Client: What does the starting design look like, and how does it sit on its target?

The target is a NUDIX hydrolase from Hymenobacteraceae: MPDLNPNAAAYADKLRIRVCGICIKDDKLVVVRHGKTIDNYAFWAPPGGGLQYGESMQDCLKREFLEETGLQVEVGRFLYVNEFLHPPLHAVEFFFEVQTLEGELATGYDPEAQAEGQLIEHVQWMSVKELQNIPRQDKHRVLQLLLSLDDLLGLPHNFMP

The starting minibinder is: MDEFFELFEEALDSAGEDGKEEKKEFKELMKLMKENPDDPEFVRYIEFYMRDMLREVIRERKK

Computed backbone of the complex, before any changes:
């Protein structure tokens, strides 16, 4: 296939694999807010992050949930894939059902570690009504247009455009 | 927006050789965002992935 752009081709040949978890408890979903006060940026997404070489998807999710939410979890069934393909960015996100085992969510507190001040994250359990109040542009695609949290577990498709 | 990108570059520069590939991707993603000023949903999505990348760089520095 012809190159999209010489500069883009040189830097955009990396495929980013992310693993994300849908964890629902007591009719609320755990979500992470990325960004805060530095740039007036807020983007809500389920916990997750980049899969590292040599790391299983289950271990990746357990690591990301502990780091982002403080929860120790078990990884359940596969749900769906979200693909974000806009060169030079190509991200493929695998979503799994997740159940909590142990731990308390760091709700309402600044989760910032001292060395990572610019990446302040906030973690929260949210109802579907709270999620609906977040503007479309401020949340991950999987959180858009929800009528109930069960929509996240029972979707009839395995690929989100 | 400019302050956000400055923090990104500063963090990636402090990572030295470990951040070199991320710095290249960062520049291409910045270009993509600047080329789409009228699509704030798309731009915020790009920033989301960039923040994820920076978190990985910072994690590697703590080792």

Consultant: The binder's third helix makes most of the contacts. Its Tyr45, Phe48 and Tyr49 cover a surface that includes target Arg18, Phe43 and Phe84, while its Asp52, Arg55 and Arg59 form salt bridges farther along. The second helix touches target Arg16, Pro88 and Leu89. All structures and binding effects here are computed estimates that only experiments could confirm.

Client: The first mutant has p.Glu41Pro and p.Glu47Val in the binder. What happens?

Consultant: Glu41 contacts target Arg136, Gln137 and Gln144, and Glu47 rests on target Tyr41. The pair is expected to hurt. No reliable pose emerges, so neither replacement can be singled out.

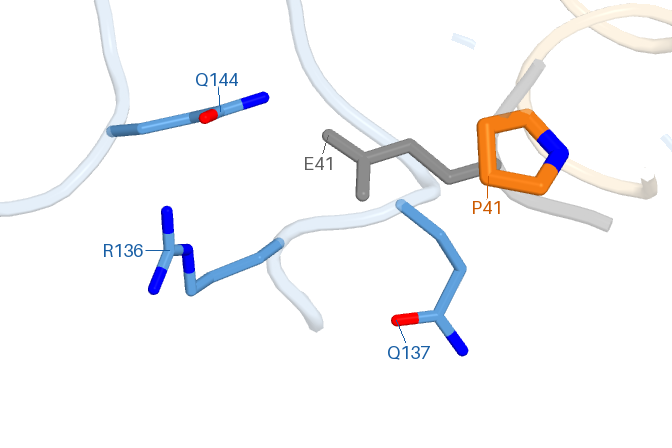
p.Glu41Pro near target Arg136, Gln137 and Gln144, with the old side chain gray, the new one orange and target residues blue. Only one of the repeated predictions is pictured each time, with dashes for its possible hydrogen bonds; the text follows the consensus of the predictions, so the two can differ.

Client: What about p.Glu25Asp?

Consultant: Glu25 forms a salt bridge with target Arg16. Shortening it is predicted to be harmless. Aspartate pairs with target Lys14 instead, perhaps an even trade.

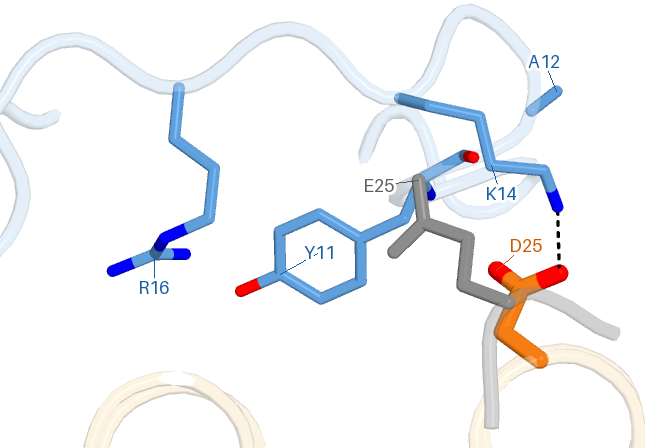
p.Glu25Asp near target Lys14 and Arg16.

Client: And p.Lys24Asp with p.Ile58Thr?

Consultant: Lys24 has no lasting target contact, while Ile58 lies against target Glu116. Predicted binding hardly changes. Neither new residue holds a contact, suggesting that the isoleucine's packing contributes little here.

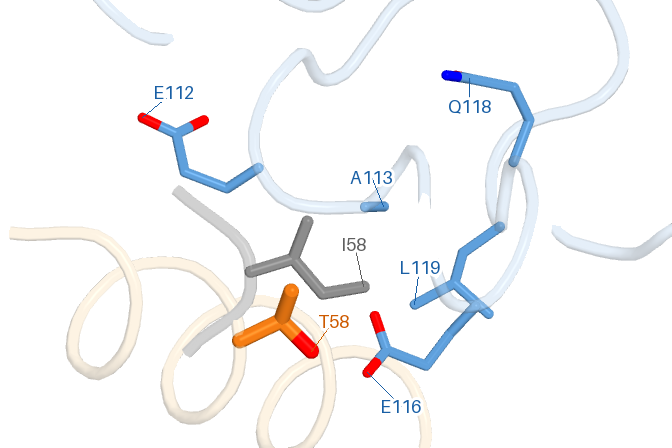
p.Ile58Thr near target Ala113, Glu116 and Leu119.

Client: How do p.Glu28Gln, p.Asp52Asn and p.Arg59Val fare together?

Consultant: Glu28 touches target Asn7 and Pro88. Asp52 pairs with target Arg18, and Arg59 with target Glu64 and Glu67. This mutant is predicted to bind worse, and its placement is uncertain. Lost salt bridges are a plausible cause, though no replacement is isolated.

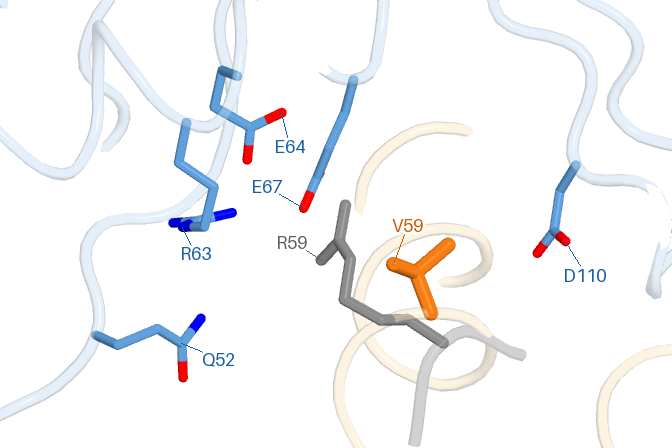
p.Arg59Val near target Arg63, Glu64 and Glu67.

Client: What of p.Arg51Gln with p.Glu56Leu?

Consultant: Arg51 pairs with target Asp39 and leans on target Tyr41; Glu56 hydrogen-bonds to target Gln52. Together the replacements are predicted to be harmful. Without a dependable pose, the reason stays open.

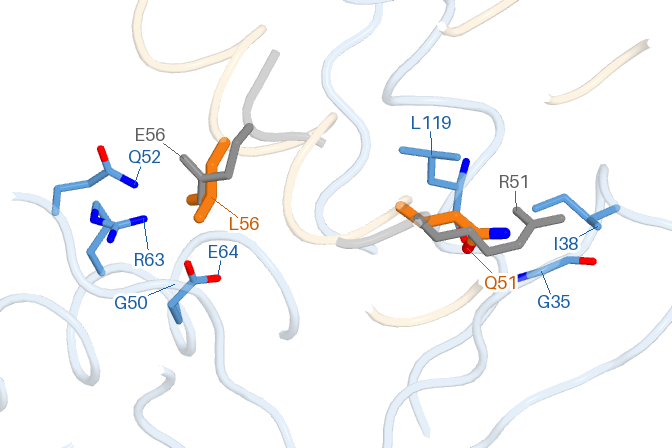
p.Arg51Gln and p.Glu56Leu near target Gly35, Gln52 and Glu64.

Client: Suppose we make p.Tyr49Phe.

Consultant: Tyr49 packs against target Arg18, Phe84, Leu89, Ala91 and Glu93, and hydrogen-bonds to that glutamate. Removing the hydroxyl is expected to make little difference. Phenylalanine keeps the packing, so the ring seems to matter more than the hydrogen bond.

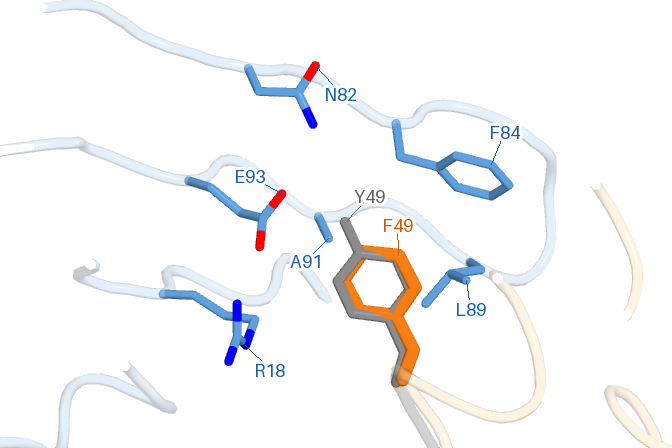
p.Tyr49Phe near target Phe84, Leu89 and Glu93.

Client: And p.Lys24Phe with p.Glu47Tyr?

Consultant: Lys24 is free of steady target contacts, and Glu47 touches target Tyr41. The prediction is for worse binding. The modelled complex is too uncertain to show which new ring, if either alone, is responsible.

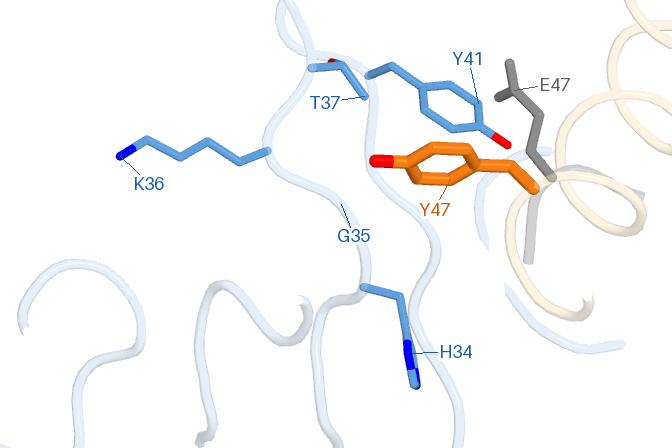
p.Glu47Tyr near target His34, Thr37 and Tyr41.

Client: What does p.Glu47Lys do?

Consultant: It reverses the charge resting on target Tyr41, and is predicted to be harmless. Lysine packs on the same ring, so charge appears unimportant at this position.

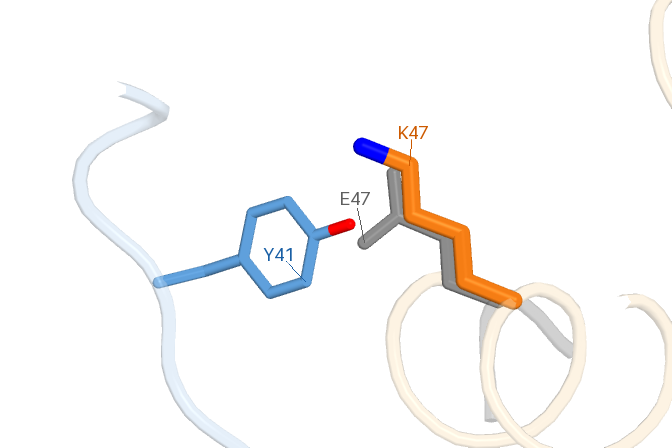
p.Glu47Lys beside target Tyr41.

Client: How about p.Arg51Met?

Consultant: This removes the arginine that contacts target Asp39 and Tyr41. The mutant is predicted to bind about as well. Methionine settles against target Gly35 and Leu119, so either the salt bridge is dispensable or the new packing compensates.

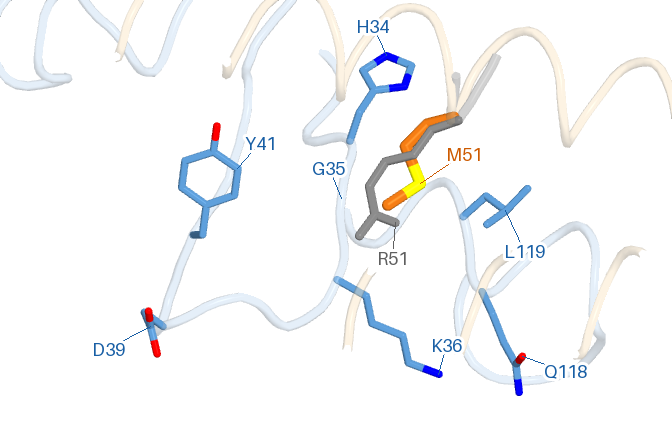
p.Arg51Met near target Gly35, Asp39 and Leu119.

Client: What follows from p.Arg44Asn, p.Glu47Val and p.Arg51Ser?

Consultant: Arg44 contacts target Tyr41, Phe43 and Gln137 and pairs with target Asp138. Glu47 and Arg51 both touch target Tyr41, with Arg51 also reaching target Asp39. The combination is expected to help, and becomes the best design so far.

The pose shifts. Asn44 hydrogen-bonds to target Asp138 and the Gln137 backbone, Val47 rests on target Tyr41, and Ser51 bonds to target His34 and Glu121. The binder's first helix now reaches target Gly35 and Lys36. Shorter side chains may allow this new seating, but the credit belongs to the set.

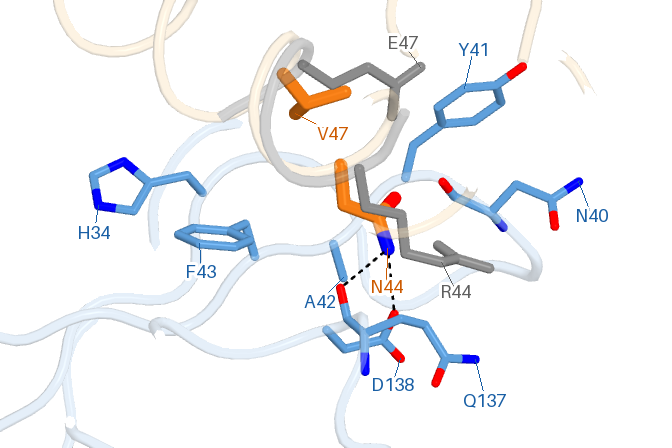
p.Arg44Asn and p.Glu47Val near target Tyr41, Gln137 and Asp138.

Client: Building on that, what about p.Val43Pro?

Consultant: Val43 now packs against target Tyr41. Proline is predicted to be very harmful, leaving no credible pose and the best design so far unchanged. Lacking a backbone amide hydrogen, it probably disturbs the binder's main contact helix.

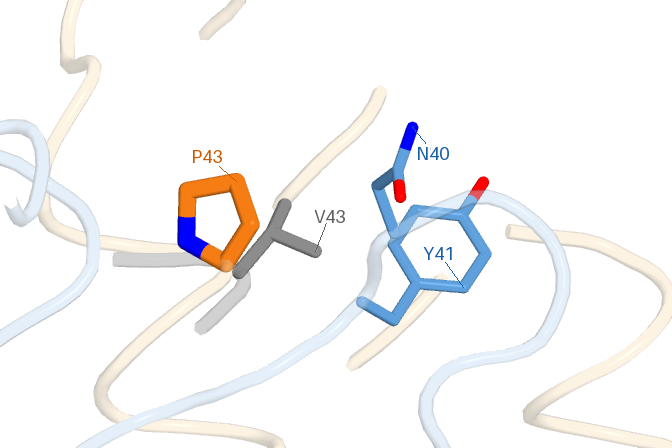
p.Val43Pro near target Asn40 and Tyr41.

Client: And p.Phe48Leu?

Consultant: Phe48 sits among target Arg18, His34, Phe43, Ala45 and His140. The mutant is predicted to bind better, so leucine is carried forward. It keeps only the contacts with Arg18, His34 and Phe43. A smaller hydrophobic group may fit more comfortably, though the contacts alone don't explain the gain.

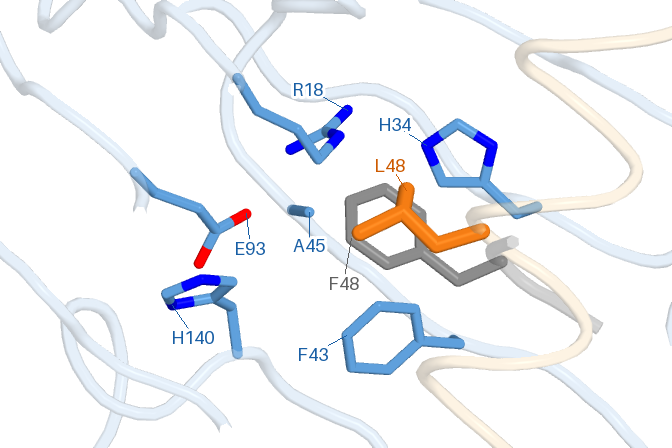
p.Phe48Leu near target Arg18, His34 and Phe43.

Client: What happens on adding p.Pro40Arg and p.Tyr49Phe?

Consultant: Pro40 touches target Gln137. In this pose Tyr49 lies on target Tyr11, Arg16, Leu89 and Ala91 and bonds to the target's His90 backbone. The pair is predicted to be helpful, and both join the best design so far.

Arg40 gains a salt bridge to target Asp138, a hydrogen bond to the target's Ala42 backbone and packing on target Tyr41. Phe49 stays against Arg16, Leu89 and Ala91. Arginine is the likelier contributor, since p.Tyr49Phe alone is neutral, but that comparison comes from the earlier pose.

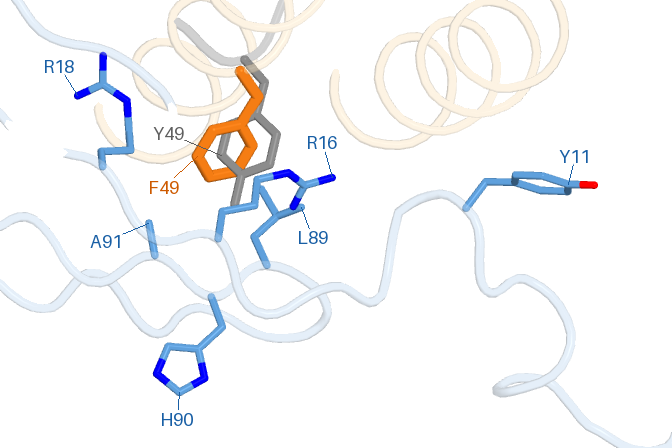
p.Tyr49Phe near target Arg16, Leu89 and Ala91.

Client: How do p.Phe4Lys, p.Phe42Trp and p.Asn44Ile fare?

Consultant: Phe4 touches target Gly35 and Ile120, and Phe42 target His86 and Leu89. Asn44 hydrogen-bonds to target Tyr41 and the Gln137 backbone. This mutant is predicted to bind far worse.

Lys4 pairs with target Glu121 and Trp42 spreads onto target Phe84 and Pro88, while Ile44 only packs on target Phe43. Losing asparagine's hydrogen bonds or Phe4's nonpolar contacts may outweigh the additions.

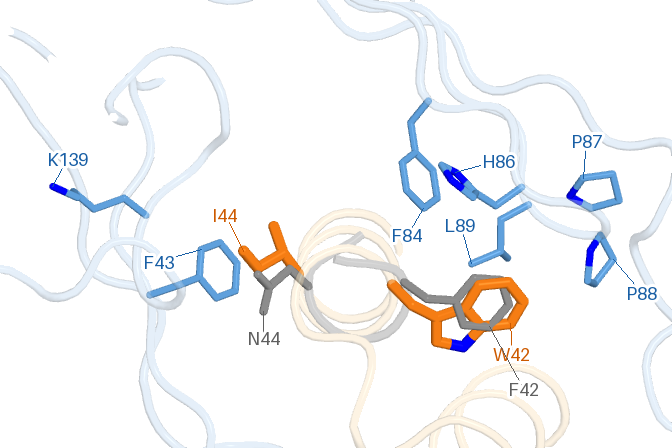
p.Phe42Trp and p.Asn44Ile near target Phe43, Phe84 and His86.

Client: And p.Glu25Met, p.Arg40Asp and p.Asn44Phe?

Consultant: Glu25 pairs with target Lys14 and Arg16, and Arg40 with target Asp138, while Asn44 makes the bonds just described. These replacements are expected to hurt. Met25 touches target Tyr11, Asp40 retains only target Gln137, and Phe44 packs around target Phe43 and His140. The new packing apparently cannot repay the lost polar contacts, and Asp40 may also be repelled by target Asp138.

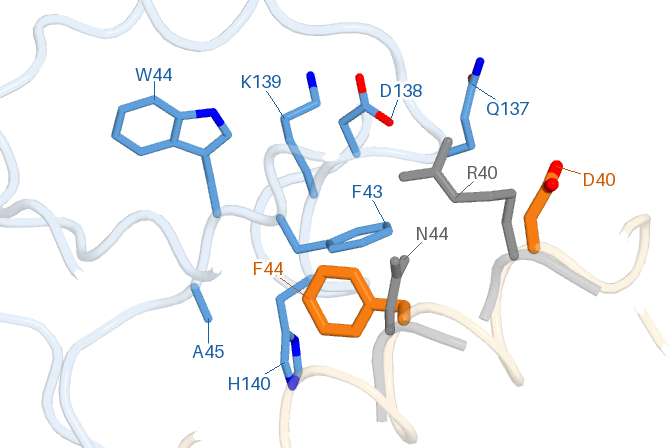
p.Asn44Phe and p.Arg40Asp near target Phe43, Gln137 and Asp138.

Client: What about p.Glu28Phe?

Consultant: Glu28 lies against target Tyr11 and Ala12. Little change in binding is predicted, so the glutamate stays. The ring keeps those contacts and adds target Pro88, but extra packing on these loops seems to earn little.

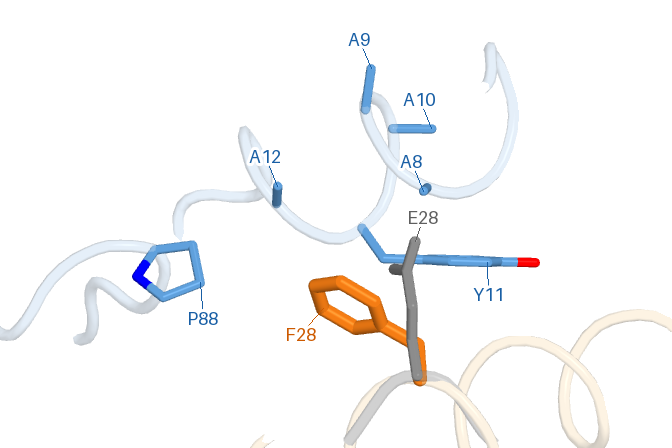
p.Glu28Phe near target Tyr11, Ala12 and Pro88.

Client: And p.Asp39Ile with p.Ile58Met?

Consultant: Binder Asp39, in the loop before the third helix, hydrogen-bonds to target His86, and Ile58 touches target Ala113. The pair is expected to hurt a great deal. The binder shifts, Ile39 finds no lasting partner, and Met58 just grazes target Glu116. Aspartate often caps the start of a helix, so its loss could cost both shape and a bond, though its effect isn't isolated.

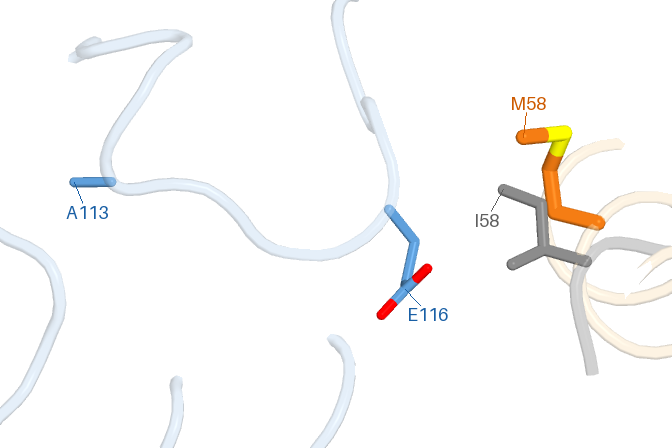
p.Ile58Met near target Ala113 and Glu116.

Client: What do p.Phe8Val and p.Glu41Pro do?

Consultant: Phe8 has no steady target contact. Glu41 now packs on target Phe84 and pairs with target Arg141. The mutant is predicted to bind better and becomes the best design so far.

Pro41 keeps the Phe84 contact. Val8 stays off the target, but binder Asp2 and Phe4 gain contacts with target Ile38 and Thr37, respectively. Proline can suit a helix's first turn, and valine may let the first helix resettle; either could be responsible. The first mutant also contains Pro41, so its effect probably depends on the surrounding design.

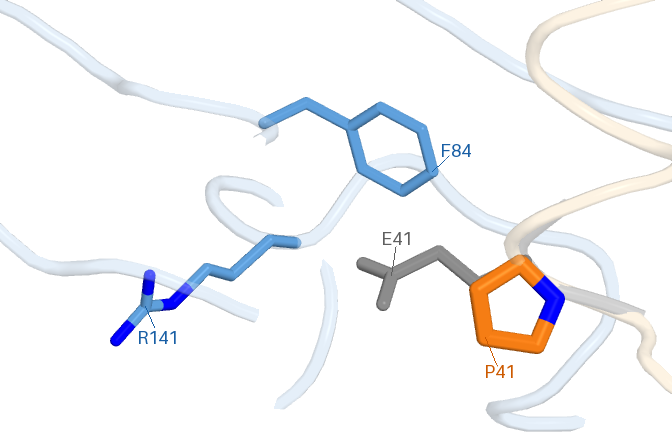
p.Glu41Pro near target Phe84 and Arg141.

Client: What about p.Phe4Met, p.Glu25Asp and p.Glu28Phe?

Consultant: Phe4 covers target Gly35, Thr37, Ile38 and Ile120. Glu25 pairs with target Lys14 and Arg16, and Glu28 now bonds to the backbone of target Tyr11 and Ala12. The combination is predicted to be harmful.

Met4 loses Thr37, Asp25 loses Arg16, and Phe28 packs without the hydrogen bonds. The last two replacements are each neutral in earlier designs, which casts suspicion on Met4, but the background differs and small losses may add up.

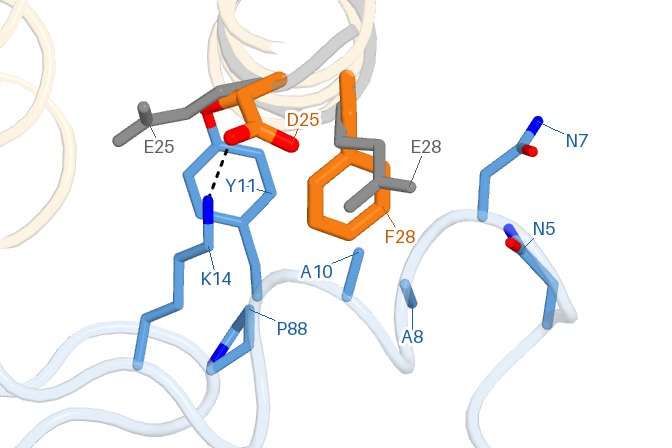
p.Glu28Phe and p.Glu25Asp near target Tyr11, Lys14 and Pro88.

Client: Which design is best overall?

Consultant: The one combining p.Phe8Val, p.Pro40Arg, p.Glu41Pro, p.Arg44Asn, p.Glu47Val, p.Phe48Leu, p.Tyr49Phe and p.Arg51Ser. It is predicted to bind far better than the start, with a confidently modelled interface.

Its sequence is: MDEFFELVEEALDSAGEDGKEEKKEFKELMKLMKENPDDRPFVNYIVLFMSDMLREVIRERKK

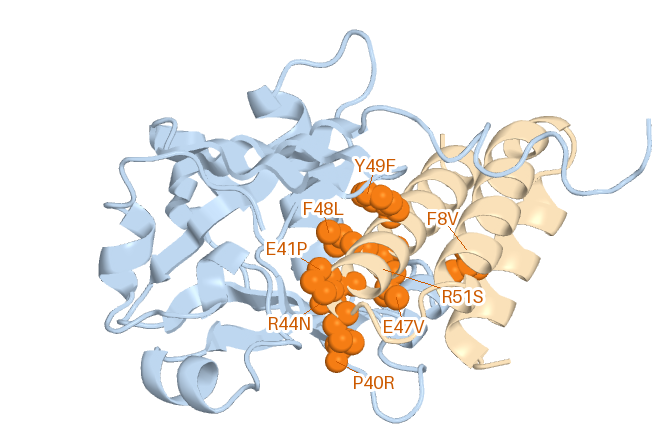
The final complex, with the target pale blue, the binder pale orange and side chains that differ from the start as orange spheres.

Client: So what does this target want from a binder?

Consultant: The predictions favor a helix with nonpolar contacts at its center: binder Leu48 against target His34 and Phe43, Phe49 against target Leu89 and Ala91, and Tyr45 on target Phe84 with its hydroxyl bonded nearby. They favor compact Val47 and Ser51 alongside, and binder Phe4 against target Ile38 and Ile120.

Polar partners frame that center. Binder Asp39 meets target His86, Arg40 meets target Asp138, and Asn44 bonds to target Tyr41 and Gln137. Farther along, binder Asp52 pairs with target Arg18, while Arg55 and Arg59 face target Glu64, Glu67 and Glu68. Much of this evidence comes from combined replacements or modelled contacts alone.

The predictions disfavor proline at binder position 43, along with combinations that replace Phe4 or trade the polar side chains at positions 39 and 44 for hydrophobic ones.